# Mutating a nanobody against a PAS domain-containing protein

The target is a PAS domain-containing protein from *Dietzia timorensis*.

Target sequence: MPMVVFNHQGVIIDVNDAFADVLGRLRGDLLGIPGRDLGFVNVESKLDDALLWLFAGVTESLSVCCQLTSGEGLPVWTEMHMSVSIGRDHSEVLAIVQDRTDEMWDSGSSRDFGS

Starting nanobody, numbered sequentially: QVQLVESGGGLVQAGGSLRLSCAASGNLGGKIAVGWYRQTPGSQRELVATIWRSRGIYAGNTNYVDSVKGRFTISGDNAKNTVYLQMSSLKPEDTAVYYCNLQRLDDRTGTLYSYWGQGTQVTVSS

All structures and binding effects here are model predictions, not experimental findings.

## Variant 1

Before I order L to I at position 112 of the binder, is it predicted to hurt binding?

Result: No, it is essentially neutral, so the starting design remains the parent. This CDR3 leucine touches target D49, A50, W53, L62 and V64, while isoleucine reaches only D49 and W53. Backbone pairing with target S63 also disappears, perhaps offset by binder W52 reaching target L52 and A56.

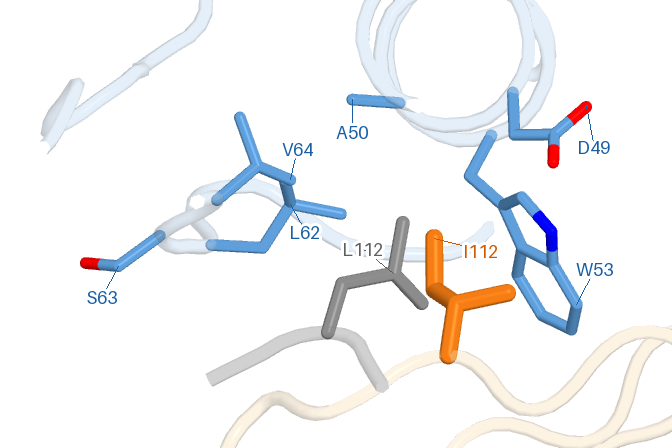
L (gray) to I (orange) at position 112, with target D49, W53 and S63 in blue. Here and below, any dashes link polar atoms that lie close in one sampled model; the text goes by what most predictions agree on, which may be fewer bonds.

## Variant 2

Which way does predicted affinity move with A to G at position 33 and Y to G at 113?

Result: Downward. The parent's A33 rests against target W53, while its Y113 has no stable contact. The variant cannot be placed reliably; the glycines may remove packing or loosen the loops.

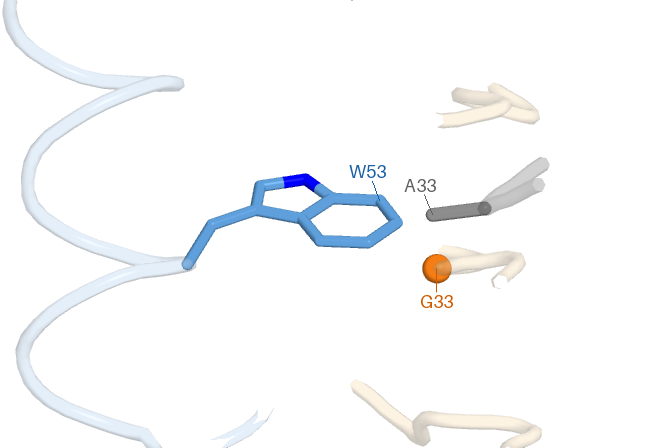
A to G at position 33, beside target W53.

## Variant 3

Suppose G to R at position 110 and L to V at 112 were present. Would predicted binding be poorer?

Result: Yes, much poorer. In the parent, both positions pair with the backbone of target S63. With no dependable model of the variant complex, neither mutation can be singled out.

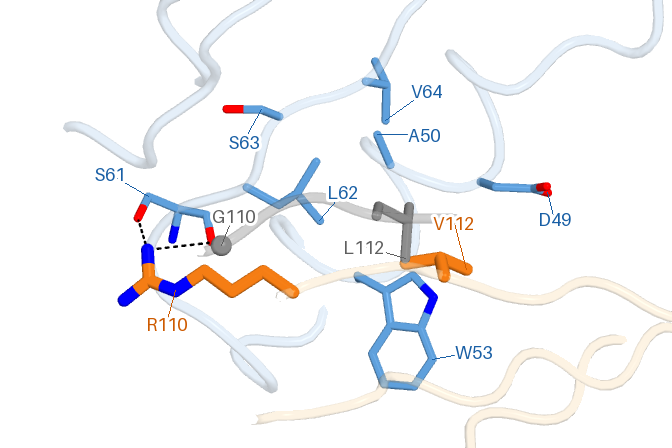
G to R at position 110 and L to V at 112, near target W53 and S63.

## Variant 4

Consider S to R at position 114. Does it raise, lower or preserve predicted binding?

Result: It preserves it, and the parent stays. Arginine keeps serine's contact with target K46 and adds a salt bridge to D49, while binder L112 loses target A50. The charge pair may only repay the cost of shedding water.

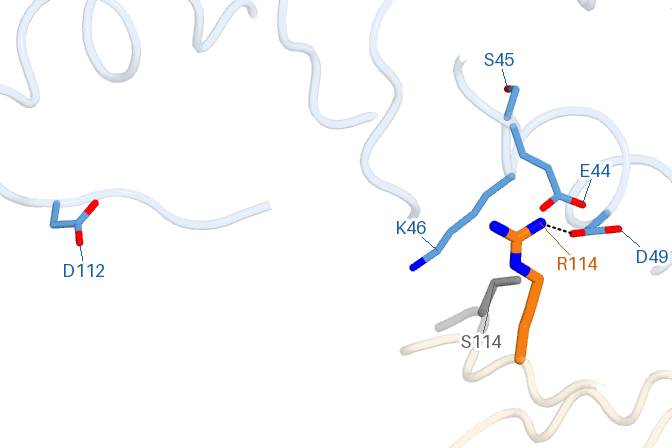
S to R at position 114, near target K46 and D49.

## Variant 5

Would you keep or drop Q to D at position 103?

Result: Drop it; predicted binding suffers severely. Glutamine lies against target D49 and W53 and hydrogen-bonds to them. The variant finds no convincing placement, plausibly because aspartate is shorter and brings negative charge toward D49.

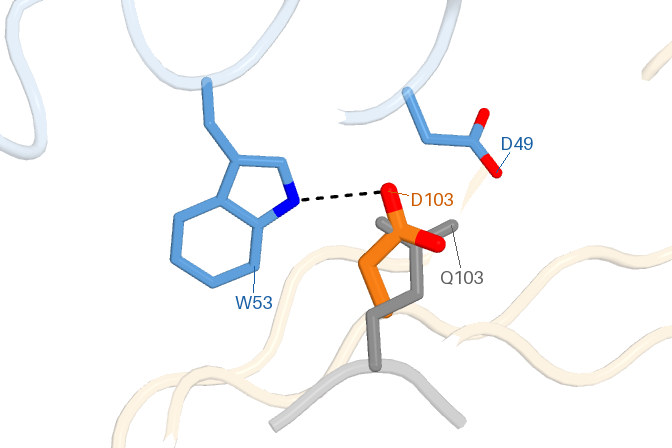
Q to D at position 103, beside target D49 and W53.

## Variant 6

With G to N at position 110, is the nanobody predicted to bind more or less avidly than the parent?

Result: More avidly, and it becomes the parent. Asparagine retains the backbone pairing with target S63 and adds hydrogen bonds to the side chain and backbone of S61. Its small amide appears well suited to this strand's exposed polar groups.

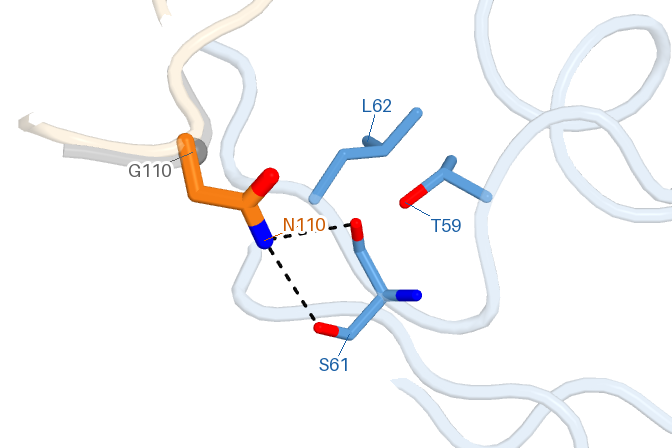
G to N at position 110, near target T59, S61 and L62.

## Variant 7

Before I order K to I at position 31, I to F at 32 and L to I at 112, are they predicted to hurt binding?

Result: Yes, badly. The parent's K31 and L112 press on target W53, and its I32 grazes it; the variant's placement is uncertain. Isoleucine at 112 is neutral in the starting design, suggesting trouble from the CDR1 mutations or the combination.

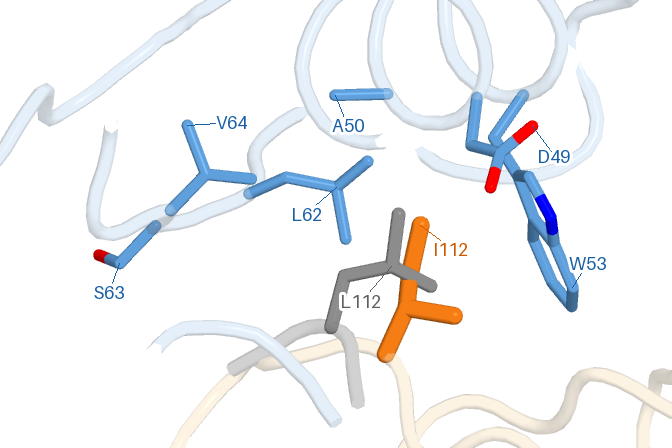
L to I at position 112, near target D49, W53 and L62.

## Variant 8

Which way does predicted affinity move with I to S at position 57 and Y to L at 113?

Result: Upward, and both mutations carry forward. Neither new residue holds a target contact, and the tyrosine only brushes target S115. The benefit may be indirect: binder K31 now meets target V58 and hydrogen-bonds to its backbone, while binder W52 reaches target L52.

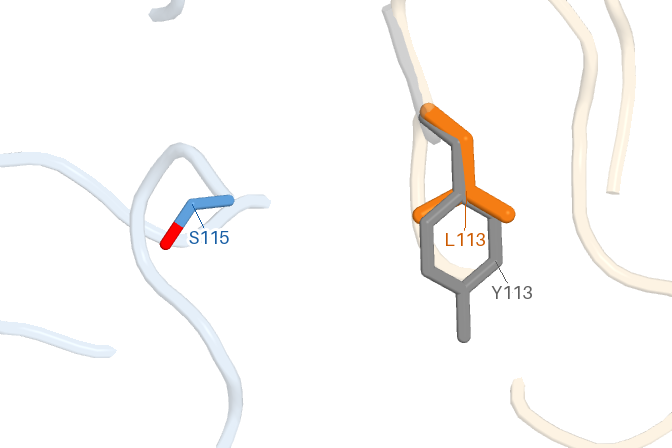
Y to L at position 113, near target S115.

## Variant 9

Suppose R to I at position 104 and L to W at 112 were present. Would predicted binding be poorer?

Result: Yes, far poorer. The parent's R104 only skims target W53, whereas its L112 nestles between the target's helix and strand. Tryptophan may be too bulky there, though no reliable structure confirms this.

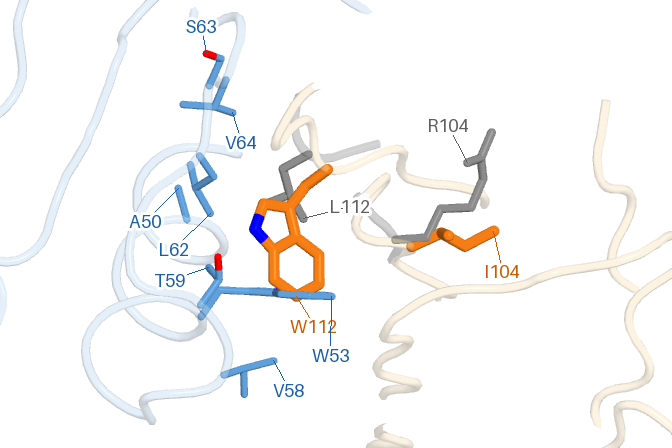
R to I at position 104 and L to W at 112, overlaid on the parent's pose near target A50, W53 and V64.

## Variant 10

Consider N to L at position 110. Does it raise, lower or preserve predicted binding?

Result: It lowers it sharply. Leucine keeps the backbone pairing with target S63 but loses the hydrogen bonds to S61, supporting a role for the amide. A new salt bridge from binder R45 to target E44 does not compensate.

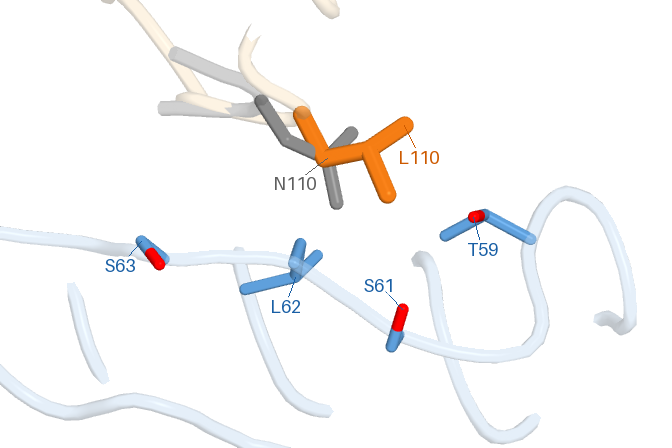
N to L at position 110, beside target S61 and S63.

## Variant 11

Would you keep or drop T to K at position 109?

Result: Drop it; predicted binding falls steeply. Either residue merely grazes target S63, so the contacts do not explain the loss.

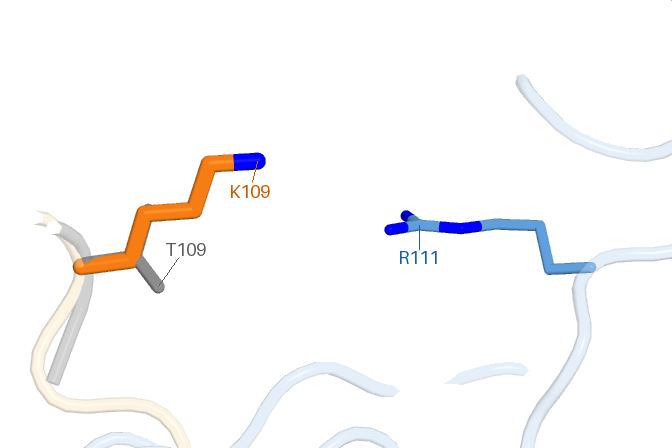
T to K at position 109, near target R111.

## Variant 12

With W to F at position 52, is the nanobody expected to bind more or less avidly?

Result: About equally, so the parent stays. The smaller ring still covers target L52, W53 and V58 and adds A56, suggesting that either aromatic fits. CDR3 gains some contacts and loses others.

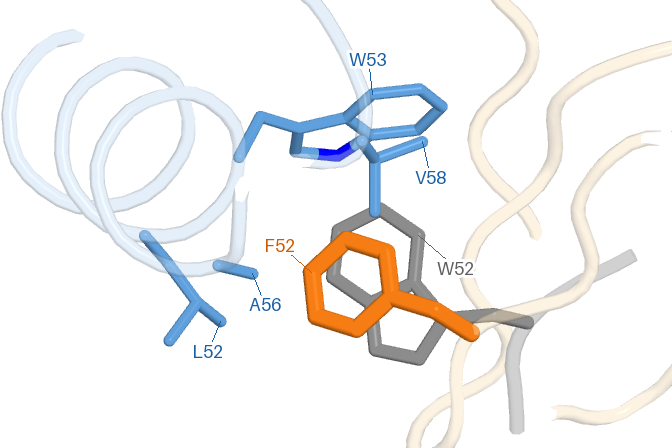
W to F at position 52, against target L52, W53, A56 and V58.

## Variant 13

Before I order R to D at position 104 and N to W at 110, are they predicted to hurt binding?

Result: Yes, greatly. No trustworthy complex emerges. Losing asparagine's hydrogen bonds to target S61 is a plausible cause, but the charge reversal near target W53 may contribute.

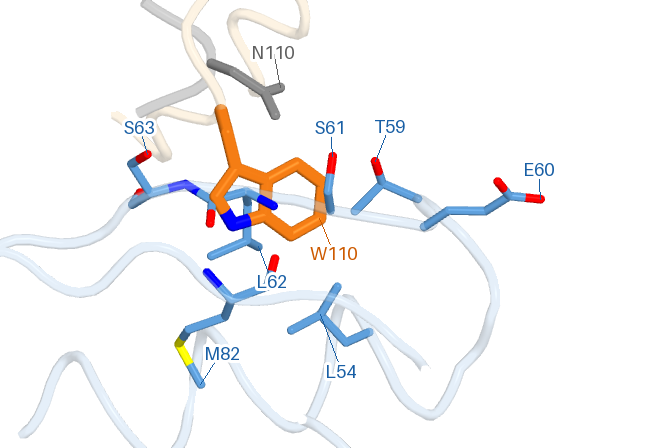
N to W at position 110, overlaid on the parent's pose near target S61, L62 and S63.

## Variant 14

Which way does predicted affinity move with K to P at position 31, A to G at 33 and T to V at 109?

Result: Far downward. Proline still touches target W53 and V58 but loses lysine's hydrogen bond to V58. Glycine scarcely reaches W53, and valine, like threonine, only brushes target S63. Binder L105 also leaves target T59 and L62, so several losses may add up.

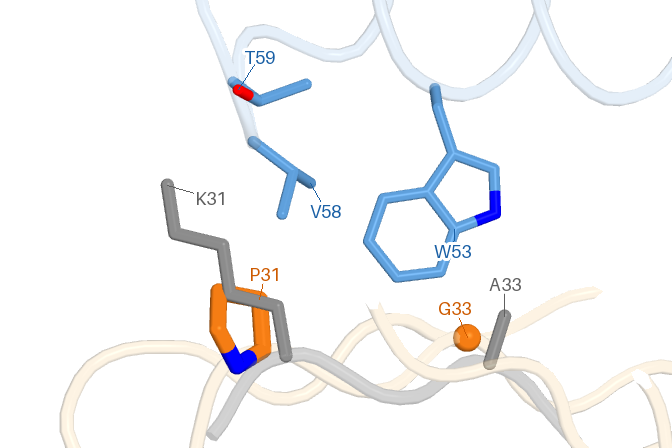
K to P at position 31 and A to G at 33, near target W53 and V58.

## Variant 15

Suppose I to T at position 32 and L to M at 105 were present. Would predicted binding be poorer?

Result: Yes, much poorer. Methionine keeps target W53 and L62 but loses T59, while binder position 32 still just grazes W53. This modest change hardly explains the drop; polar threonine might also unsettle CDR1.

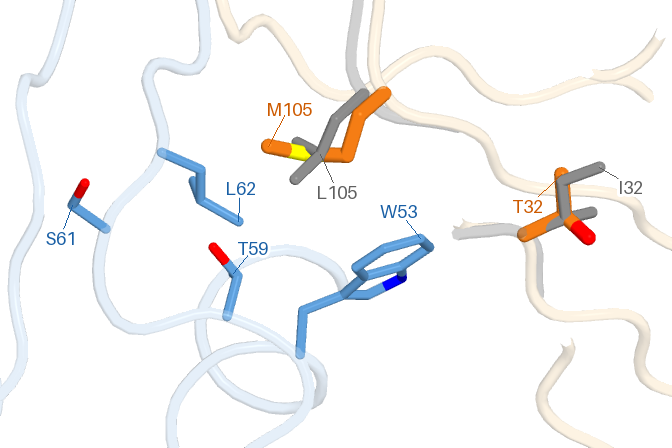
I to T at position 32 and L to M at 105, near target W53, T59 and L62.

## Variant 16

Consider W to F at position 52, R to H at 104 and L to K at 112. Do they raise, lower or preserve predicted binding?

Result: They lower it greatly, leaving the binding geometry unresolved. Phenylalanine alone is tolerated. Lysine would put a charge where leucine meets nonpolar target A50, W53 and V64, a likely penalty, although histidine's effect is not isolated.

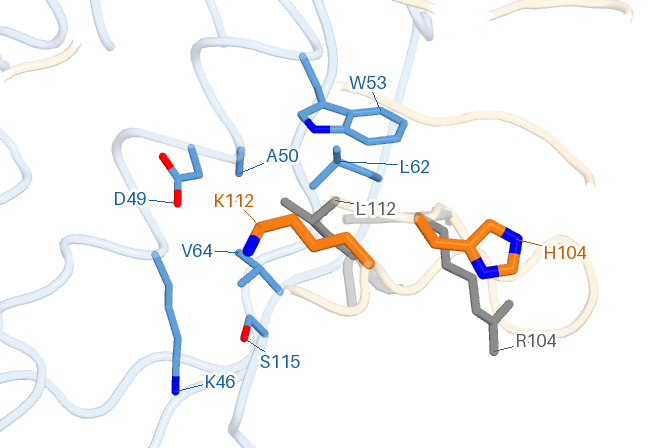
R to H at position 104 and L to K at 112, near target A50, W53 and V64.

## Variant 17

Would you keep or drop S to R at position 54?

Result: Either way; predicted binding hardly shifts, and the parent stays. Serine has no lasting contact, while arginine reaches target V58 without evident benefit.

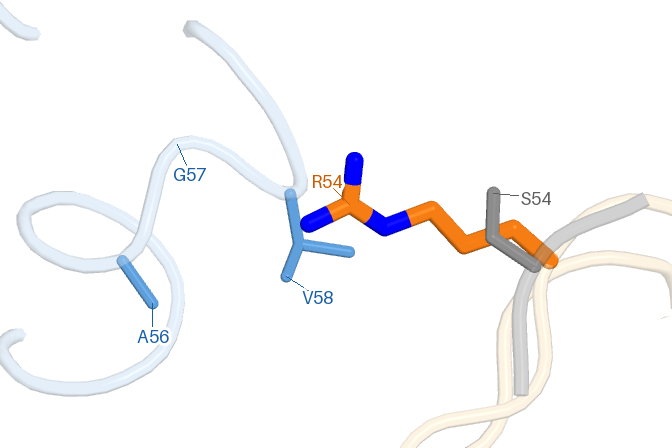
S to R at position 54, near target A56, G57 and V58.

## Variant 18

With V to I at position 34, W to F at 52 and T to Q at 111, is the nanobody predicted to bind more or less avidly?

Result: More avidly, and all three carry forward. Binder position 34 still has no steady contact, phenylalanine adds target A56, and glutamine brushes target C65 and D112 as well as S63. In the binder's framework, Y37 now hydrogen-bonds to target D49, and N63 meets target L52. Since phenylalanine alone is neutral, the gain probably needs at least one of the other mutations.

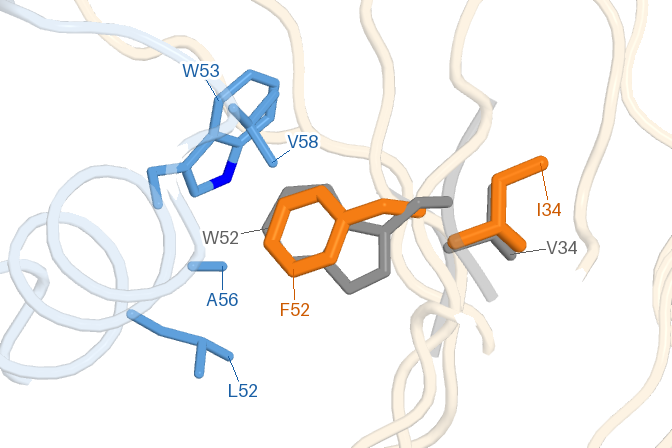
V to I at position 34 and W to F at 52, with target L52, W53, A56 and V58.

## What does this target want from a binder?

Variant 18 is the best design, predicted to bind far better than the start. It carries I34, F52, S57, N110, Q111 and L113.

Final sequence: QVQLVESGGGLVQAGGSLRLSCAASGNLGGKIAIGWYRQTPGSQRELVATIFRSRGSYAGNTNYVDSVKGRFTISGDNAKNTVYLQMSSLKPEDTAVYYCNLQRLDDRTNQLLSYWGQGTQVTVSS

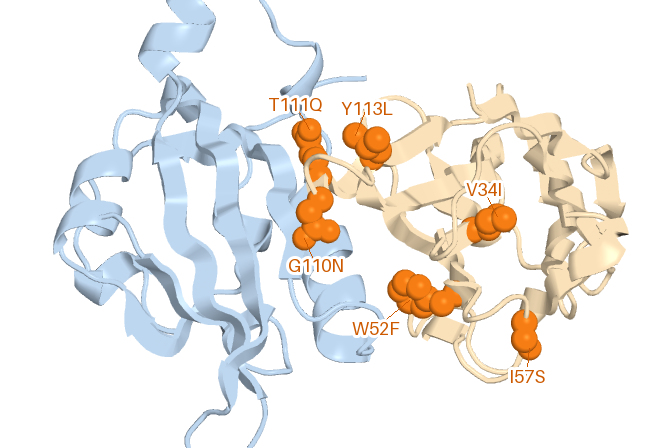
The final complex, with the target pale blue, the binder pale orange and the mutated side chains as orange spheres.

The predictions favor surrounding target W53 with binder K31, A33, L105, L112 and an aromatic ring, W or F, at 52. Position 112 appears to suit a medium-sized hydrophobic side chain, with isoleucine tolerated in the starting design.

They also favor well-placed hydrogen bonds, most clearly from neutral amides: binder Q103 to target D49 and W53, and binder N110 to target S61. Binder K31 bonds to the backbone of target V58, and CDR3 pairs with the strand at target S63.

The predictions argue against aspartate at binder position 103, leucine at 110 and lysine at 109. Glycine at 33 and bulky or charged residues at 110 or 112 also look unfavorable, though only from combined mutations. Extra arginine contacts at 54 or 114 bring no clear predicted gain.